The target is a TfoX N-terminal domain-containing protein from Pseudomonadota, and the sequence used may be just one domain of it.

Target sequence: MTAGDSFAEFLCEQLAPLGRITLRRMFGKAGVFCDGLMLGMLADETLYFRVDEQNREAFAEAAAFPPLNYAKGDQLIDLAFWRAPDRLFDEPDELLAWARLALAAARRVAAKRKRSASTRRAGDD

The binder is a 123-residue nanobody, numbered sequentially along its chain rather than by an antibody scheme.

Starting sequence: EVQLVESGGGLVQPGGSLTLSCAASGFTVSDNDMAWYRQAPGKKRELVAGILSDGTALYMDSVKGRFTISRDNAKNSVYLQMNSLRAEDTAVYYCATEQPYPNDYTTPGKLLWGQGTLVTVSS

Structure prediction before any mutation:
């Protein structure tokens, strides 16, 4: 178990009030999931939260850092992952508040995909 | 039987464009994380771009803004649009799927590969 594993365990403990927190390895990084919805990603002990148009203003402090990924076209904010400031790891209540906003964004993304699949049986991404 | 078949490679001049295709069979592309890797002569195979089952795209820094990964669920296929190609993009490109272990992110996922398609960028 590496130092990164200890940080991952810490995050799972801190985010547990949201629901069932799981990590899934993907391309050398970890996706952070709550009840099957990806609310963030963990890369080299850096946490990134899912950001969309509705929560981006609350994440203004994170905008000072490069995002982890590009979002698709006109939905840039809906699929973006922005870095959580390191100070949050000393602020459990605020960390959880940010995570709750990221989870809400993850739910919105999932709702959009369900509507697209419903109207176009084998939709594109 | 799980298969991944790449196509679309070729010879192109610097600044040119190519679209790589990956036809998948034996599993559903949209239910899995899909990726393009590349291997230049004498180099290790490296991740180029990935598309997660939820549609999130990831790119290595050197290709951001030039390459676009996408998928077509009706054709069970993944694509890599490569624009503004450079000599350093010369490599064999592989389509891959990474299947993570449930509930244990510390265990490396299994990678399944296609045969590869050669991209050569040369003036």
């Amino acid at each position: 178990m590496t130092a990164g594993d200890s940080f991952a365990e810490f995050l799972c403990e801190q985010l547990a009030p949201l629901g069932r927190i799981t990590l899934r390895r993907m391309f050398g990084k970890a996706g952070v999931f709550c009840d099957g919805l990806m609310l963030g990603m963990l890369a080299d002990e850096t946490l990134y939260f899912r950001v969309d148009e509705q929560n981006r203003e609350a994440f203004a402090e994170a905008a000072a850092f490069p995002p982890l990924n590009y979002a698709k076209g006109d939905q840039l904010i809906d699929l973006a992952f922005w870095r959580a400031p390191d100070r949050l790891f000393d602020e459990p209540d605020e960390l959880l508040a940010w995570a709750r906003l990221a989870l809400a964004a993850a739910r919105r993304v999932a709702a959009k995909r369900k509507r697209s699949a419903s109207t176009r049986r084998a939709g594109d991404d | 039987e799980v298969q991944l078949v790449e196509s679309g490679g070729g010879l192109v001049q610097p600044g040119g464009s190519l679209t790589l295709s990956c036809a998948a069979s034996g599993f559903t592309v949209s239910d899995n994380d899909m990726a393009w890797y590349r291997q230049a002569p004498g180099k290790k195979r490296e991740l180029v771009a990935g598309i997660l089952s939820d549609g999130t795209a990831l790119y290595m820094d050197s290709v951001k803004g030039r390459f676009t990964i996408s998928r077509d669920n009706a054709k069970n296929s993944v694509y890599l649009q490569m624009n503004s190609l450079r000599a350093e993009d010369t490599a064999v490109y592989y389509c891959a799927t990474e299947q993570p272990y449930p509930n244990d992110y510390t265990t490396p996922g299994k990678l399944l590969w296609g045969q590869g398609t050669l991209v050569t960028v040369s003036s």

The site centres on a target strand and loop running from T22 to A30, where the basic R24 and R25 sit beside the hydrophobic M26 and F27. Around them lie the target's F33, M41, R50 and F81, a loop from L68 to Y70, and helices carrying A8 and R113. Every structure and every change in binding described here is a computed prediction, not a measurement.

## Candidate 1: N103A

With N103A installed in CDR3, the nanobody is predicted to be an inferior binder. The asparagine only grazes the target's T22, yet with alanine the complex cannot be placed with confidence. So light a contact does not explain the loss, and the starting sequence remains the working design.

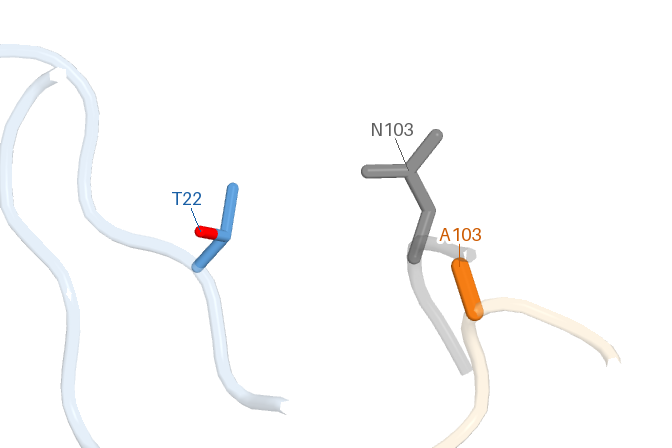
N103A beside the target's T22, with the old side chain in gray, the new one in orange and target residues in blue. In every panel, a dashed line is a polar contact in that particular model; the description keeps to bonds found in a majority of the models.

## Candidate 2: T56N

In the presence of T56N, modelled binding appears diminished. This CDR2 threonine rests against the target's F81, and the variant has no reliable pose. Asparagine is more polar and lacks threonine's methyl group, so it probably makes a poorer partner for the ring. T56 stays.

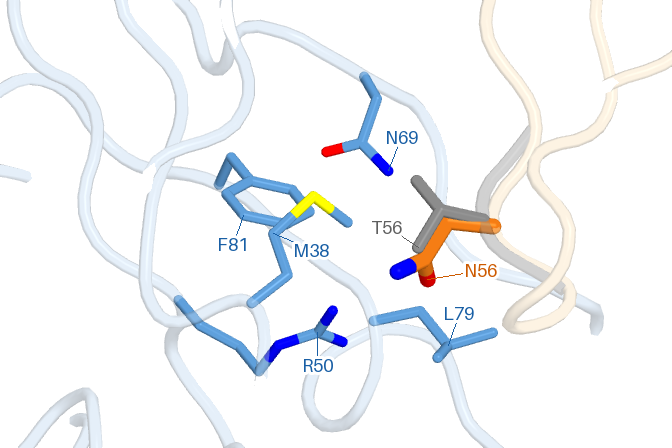
T56N laid onto the earlier pose, with target residues M38, R50, N69, L79 and F81.

## Candidate 3: N32S

The N32S variant is expected to bind about as strongly as the working design. Neither side chain at this CDR1 position holds a steady contact, although the pose shifts. The binder's S30 and D31 engage the target's R113, while its D54, Y105 and T107 give up hydrogen bonds. These changes seem to cancel, and the swap is not kept.

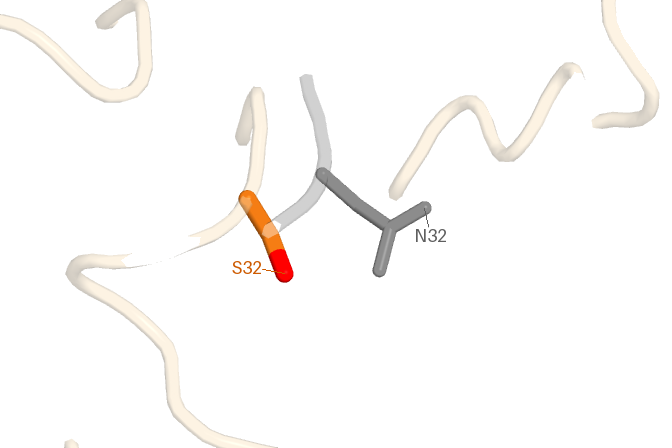
N32S, with no target residue close enough to be drawn.

## Candidate 4: S53Y

Introducing S53Y into CDR2 greatly increases predicted affinity. Serine hardly reaches the target's R24, whereas tyrosine lies against R24, M26 and F33. The ring plausibly covers hydrophobic surface that serine leaves open. Elsewhere, binder Y37 meets target F27, binder L52 reaches target M41, and the backbone of binder A57 bonds to target N69. This becomes the working design.

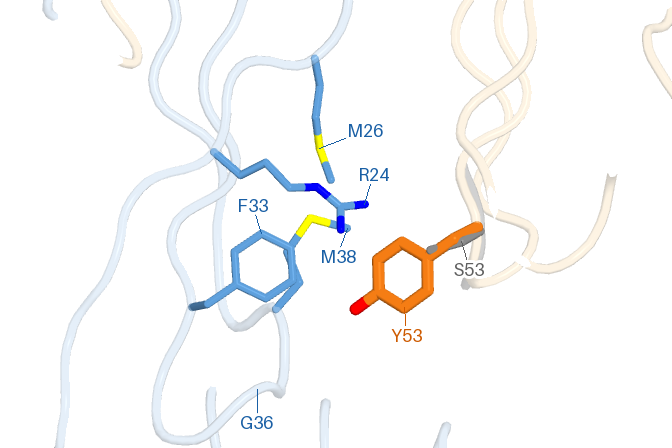
S53Y with target residues R24, M26, F33, G36 and M38.

## Candidate 5: M34S

The M34S swap seems to hurt badly in the prediction. Either residue at this CDR1 position merely brushes the target's F27, but the binder's Y53 loses its packing against target R24. This position usually points into a nanobody's core, so a small polar residue may undermine the support for the binding loops. M34 stays.

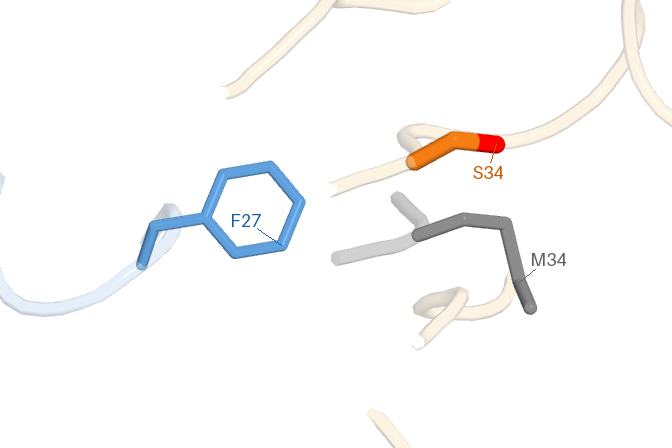
M34S beside the target's F27.

## Candidate 6: P108S

With P108S in CDR3, the nanobody is expected to prove a weaker binder. Both residues lie against the target's R25, so the differences arise elsewhere. The binder's Y59 and Y101 gain contacts with target Y70 and R24, respectively. Meanwhile its L52 leaves target M41, its Y53 leaves target R24, and its E98 loses a hydrogen bond to the backbone of target F27. Proline's rigidity may hold a more useful loop shape, and it is retained.

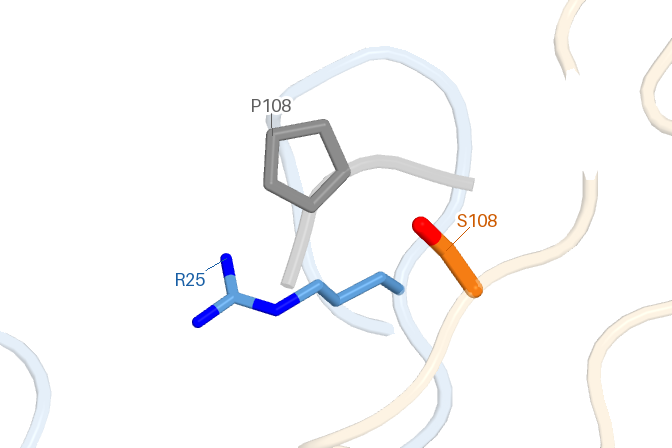
P108S beside the target's R25, with the old binder laid onto the new pose.

## Candidate 7: E98K

With E98K present, computed binding is sharply diminished. The CDR3 glutamate sits against the target's R25 and F27 and hydrogen-bonds to the F27 backbone. Lysine cannot accept a hydrogen bond through its side chain and brings positive charge toward an arginine, which may be why no convincing pose emerges. The swap is dropped.

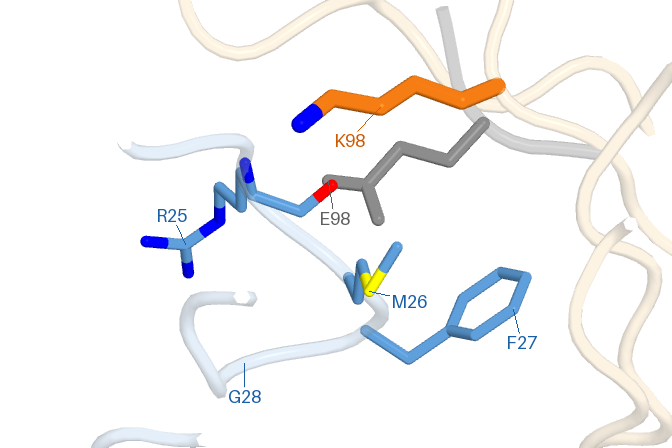
E98K laid onto the earlier pose, with target residues R25, M26, F27 and G28.

## Candidate 8: L111Y

The L111Y variant is predicted to bind more strongly. Leucine and tyrosine at this CDR3 position both contact the target's F27, and the binder's D33 now also touches target M26. A broad aromatic side chain may fit the phenylalanine better than a branched aliphatic one. L111Y joins S53Y in the working design.

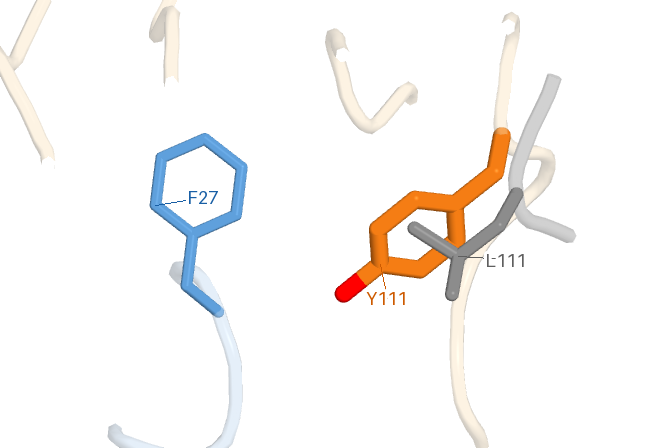
L111Y beside the target's F27.

## Candidate 9: A57L and P100S

Introducing A57L and P100S together raises predicted affinity. In CDR2, position 57 keeps its backbone hydrogen bond to the target's N69. In CDR3, proline's packing against target R24 gives way to a hydrogen bond from serine to the backbone of target R25.

The backbone of binder T107 also bonds to that arginine, while binder E98 loses its salt bridge to it. The binder's D33 and L58 come away from target M26 and M41, respectively. The new hydrogen bonds may outweigh these losses, but neither swap can be credited alone. Both are carried forward.

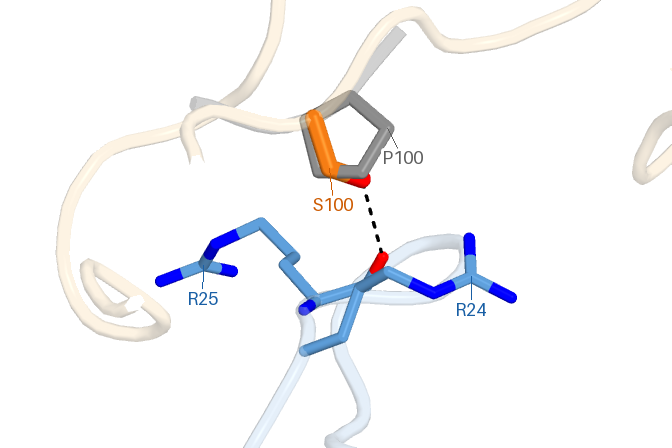
P100S with target residues R24 and R25.

## Candidate 10: Y53S

The Y53S swap, a return to the starting residue, is predicted to hurt. Tyrosine covers the target's M26 and F33 and bonds through its backbone to target R113, whereas serine only skims that arginine. New packing between binder N103 and target T22 apparently does not compensate. This supports a role for the ring, and Y53 stays.

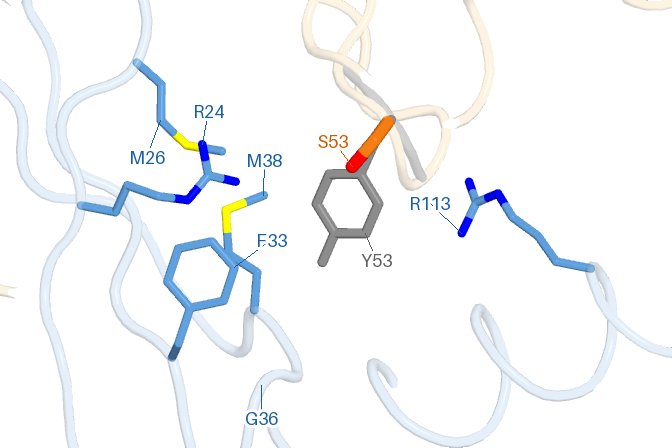
Y53S with target residues R24, M26, F33, G36, M38 and R113.

## Candidate 11: E98W and Y105I

With E98W and Y105I installed in CDR3, the nanobody is predicted to be a far inferior binder, with no dependable pose. In the working design, E98 bonds to the backbone of target F27. The binder's Y105 lies among target A8, L23, R24 and A30, with hydrogen bonds to target G4 and R25. Tryptophan replaces the carboxylate with bulk, and isoleucine offers neither ring nor hydroxyl. Either could be responsible, and neither is kept.

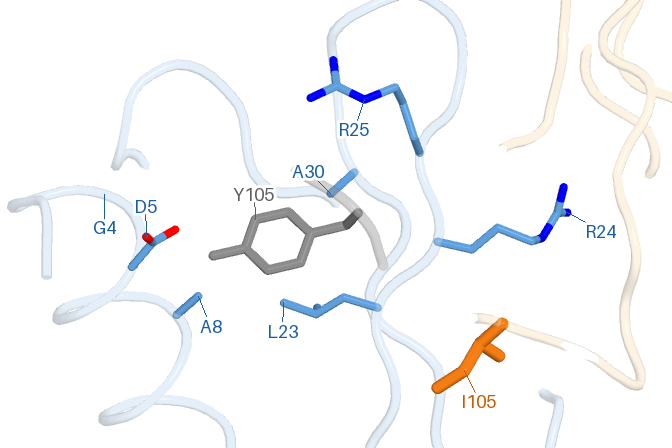
Y105I laid onto the earlier pose, with target residues G4, D5, A8, L23, R24, R25 and A30.

## Candidate 12: I51H and N103Y

In the presence of I51H and N103Y, modelled binding appears greatly diminished. Position 51 in CDR2 has no steady target contact before or after, and tyrosine at 103 loses asparagine's faint contacts with target R20, T22 and L23. Binder D31 gains a salt bridge to target R120. The contacts do not account for the drop. Histidine may disturb a normally buried position, but the swaps are not tested apart, and both are dropped.

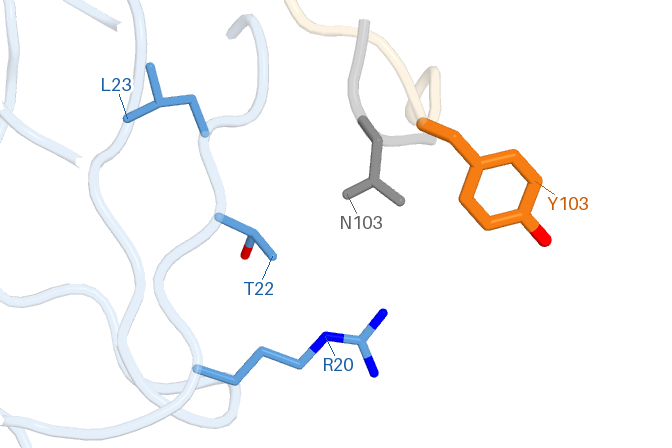
N103Y with target residues R20, T22 and L23.

## Candidate 13: L52D

The L52D variant is expected to bind much less strongly. This CDR2 leucine nestles against the target's M26, F27 and M41, and with aspartate the complex has no well-defined arrangement. Burying a charge among those hydrophobic side chains would probably cost it its water with little in return. L52 stays.

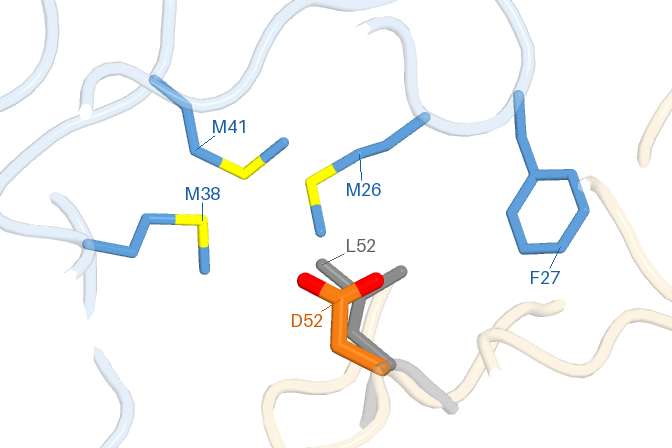
L52D laid onto the earlier pose, with target residues M26, F27, M38 and M41.

## Candidate 14: E98G

Introducing E98G steeply decreases predicted affinity and leaves the pose uncertain. Glycine has no side chain to lean on the target's R25 and F27 or bond to the F27 backbone. Since it adds neither bulk nor positive charge, the likely thread linking it to the lysine and tryptophan variants is the loss of glutamate itself. E98 is retained.

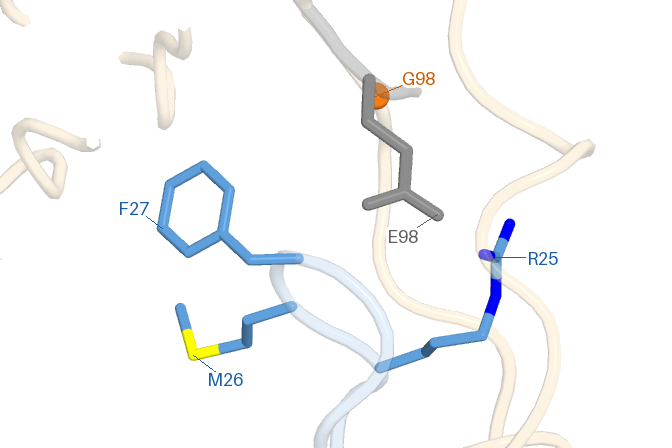
E98G with target residues R25, M26 and F27.

## Candidate 15: L57I

The L57I swap seems to do essentially nothing to computed binding. Both residues hydrogen-bond to the target's N69 through the binder's main chain, an interaction that should care little how the side chain branches. The working design keeps leucine.

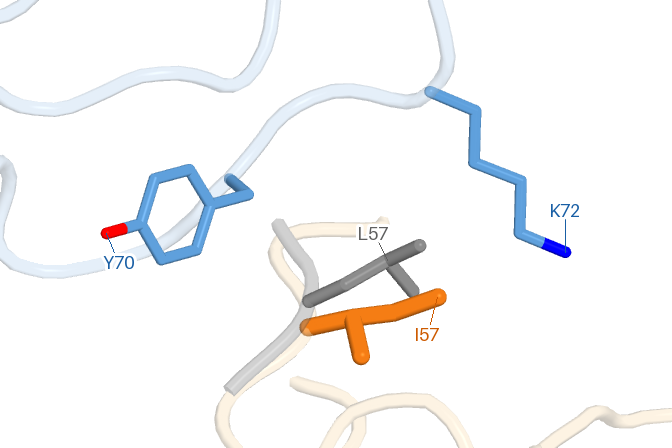
L57I with target residues Y70 and K72.

## Candidate 16: S100W

With S100W in place, the nanobody is predicted to be a poorer binder. Serine's hydrogen bond to the backbone of target R25 is replaced by packing against target R24, the contact proline makes in the earlier designs. A small polar group seems to suit this spot better than a large ring, so S100 stays.

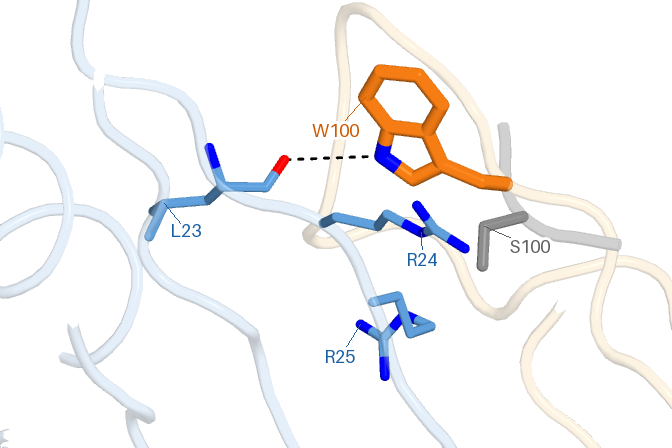
S100W with target residues L23, R24 and R25.

## Candidate 17: A35K and T107S

With A35K and T107S present, predicted binding falls a long way, and no trustworthy pose remains. A35 in CDR1 sits against the target's F27, where a long, charged lysine probably fits badly. T107 in CDR3 bonds to target R25 through its backbone, which serine could also do. That makes lysine the likelier cause, though the pair cannot establish it. Neither swap is kept.

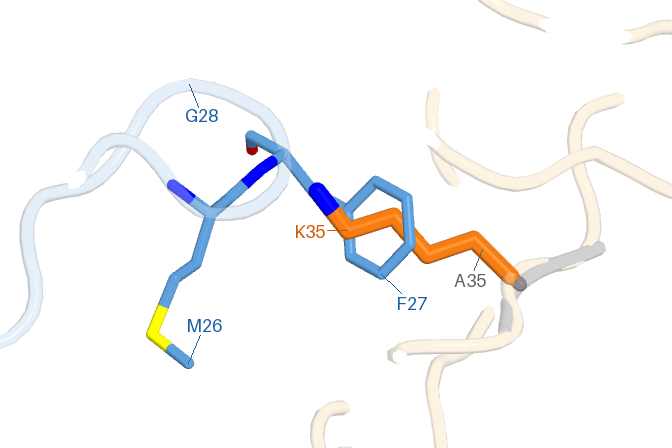
A35K laid onto the earlier pose, with target residues M26, F27 and G28.

## Candidate 18: L58Q and Y105E

The variant with L58Q and Y105E is expected to bind far less strongly, and its placement on the target is unresolved. L58 in CDR2 contacts the target's L68, while Y105 covers the largely nonpolar patch around target A8, L23 and A30. Both swaps put more polar groups against hydrophobic surface, a plausible penalty that cannot be divided between them. The working design is unchanged.

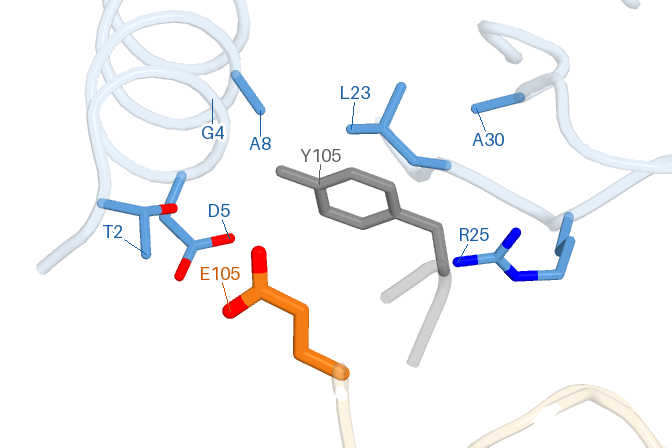
Y105E laid onto the earlier pose, with target residues T2, G4, D5, A8, L23, R25 and A30.

## The final design

The best design overall is candidate 9, which carries S53Y, A57L, P100S and L111Y. Its predicted binding is far better than that of the start, and its interface is modelled with confidence.

Final sequence: EVQLVESGGGLVQPGGSLTLSCAASGFTVSDNDMAWYRQAPGKKRELVAGILYDGTLLYMDSVKGRFTISRDNAKNSVYLQMNSLRAEDTAVYYCATEQSYPNDYTTPGKYLWGQGTLVTVSS

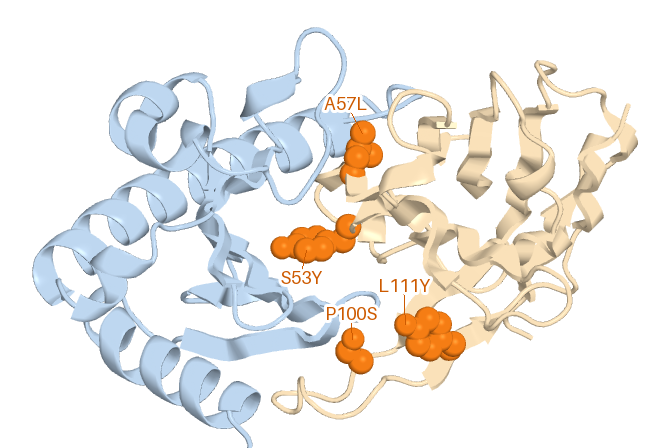
The whole final complex, with the target in pale blue, the binder in pale orange and the side chains that differ from the start as orange spheres.

## What this target wants

The predictions favor a close, mostly hydrophobic enclosure for the target's M26 and F27. On the binder, that means leucine at 52, tyrosine at 53 reaching across to target F33, tyrosine at 111, and probably a small residue at 35. The framework's Y37 and L47 complete the surface around target F27.

Along the target's backbone from R25 to F27, they favor hydrogen-bonding partners: glutamate at binder position 98 above all, serine at 100, and the main chain of residues 105 to 107. The binder's Y105 and L58 cover flanking nonpolar patches, though the evidence for both comes from paired swaps. Threonine at 56 suits target F81, while position 57 takes leucine or isoleucine about equally. The binder's D31, D33 and D54 pair with target R113, R24 and R50, respectively, but no swap tests them.

The predictions argue against putting charge on the hydrophobic patches, replacing the binder's E98, or placing a large ring at 100. They also favor keeping its M34, N103 and P108, whose modest contacts may understate their part in shaping the binding loops.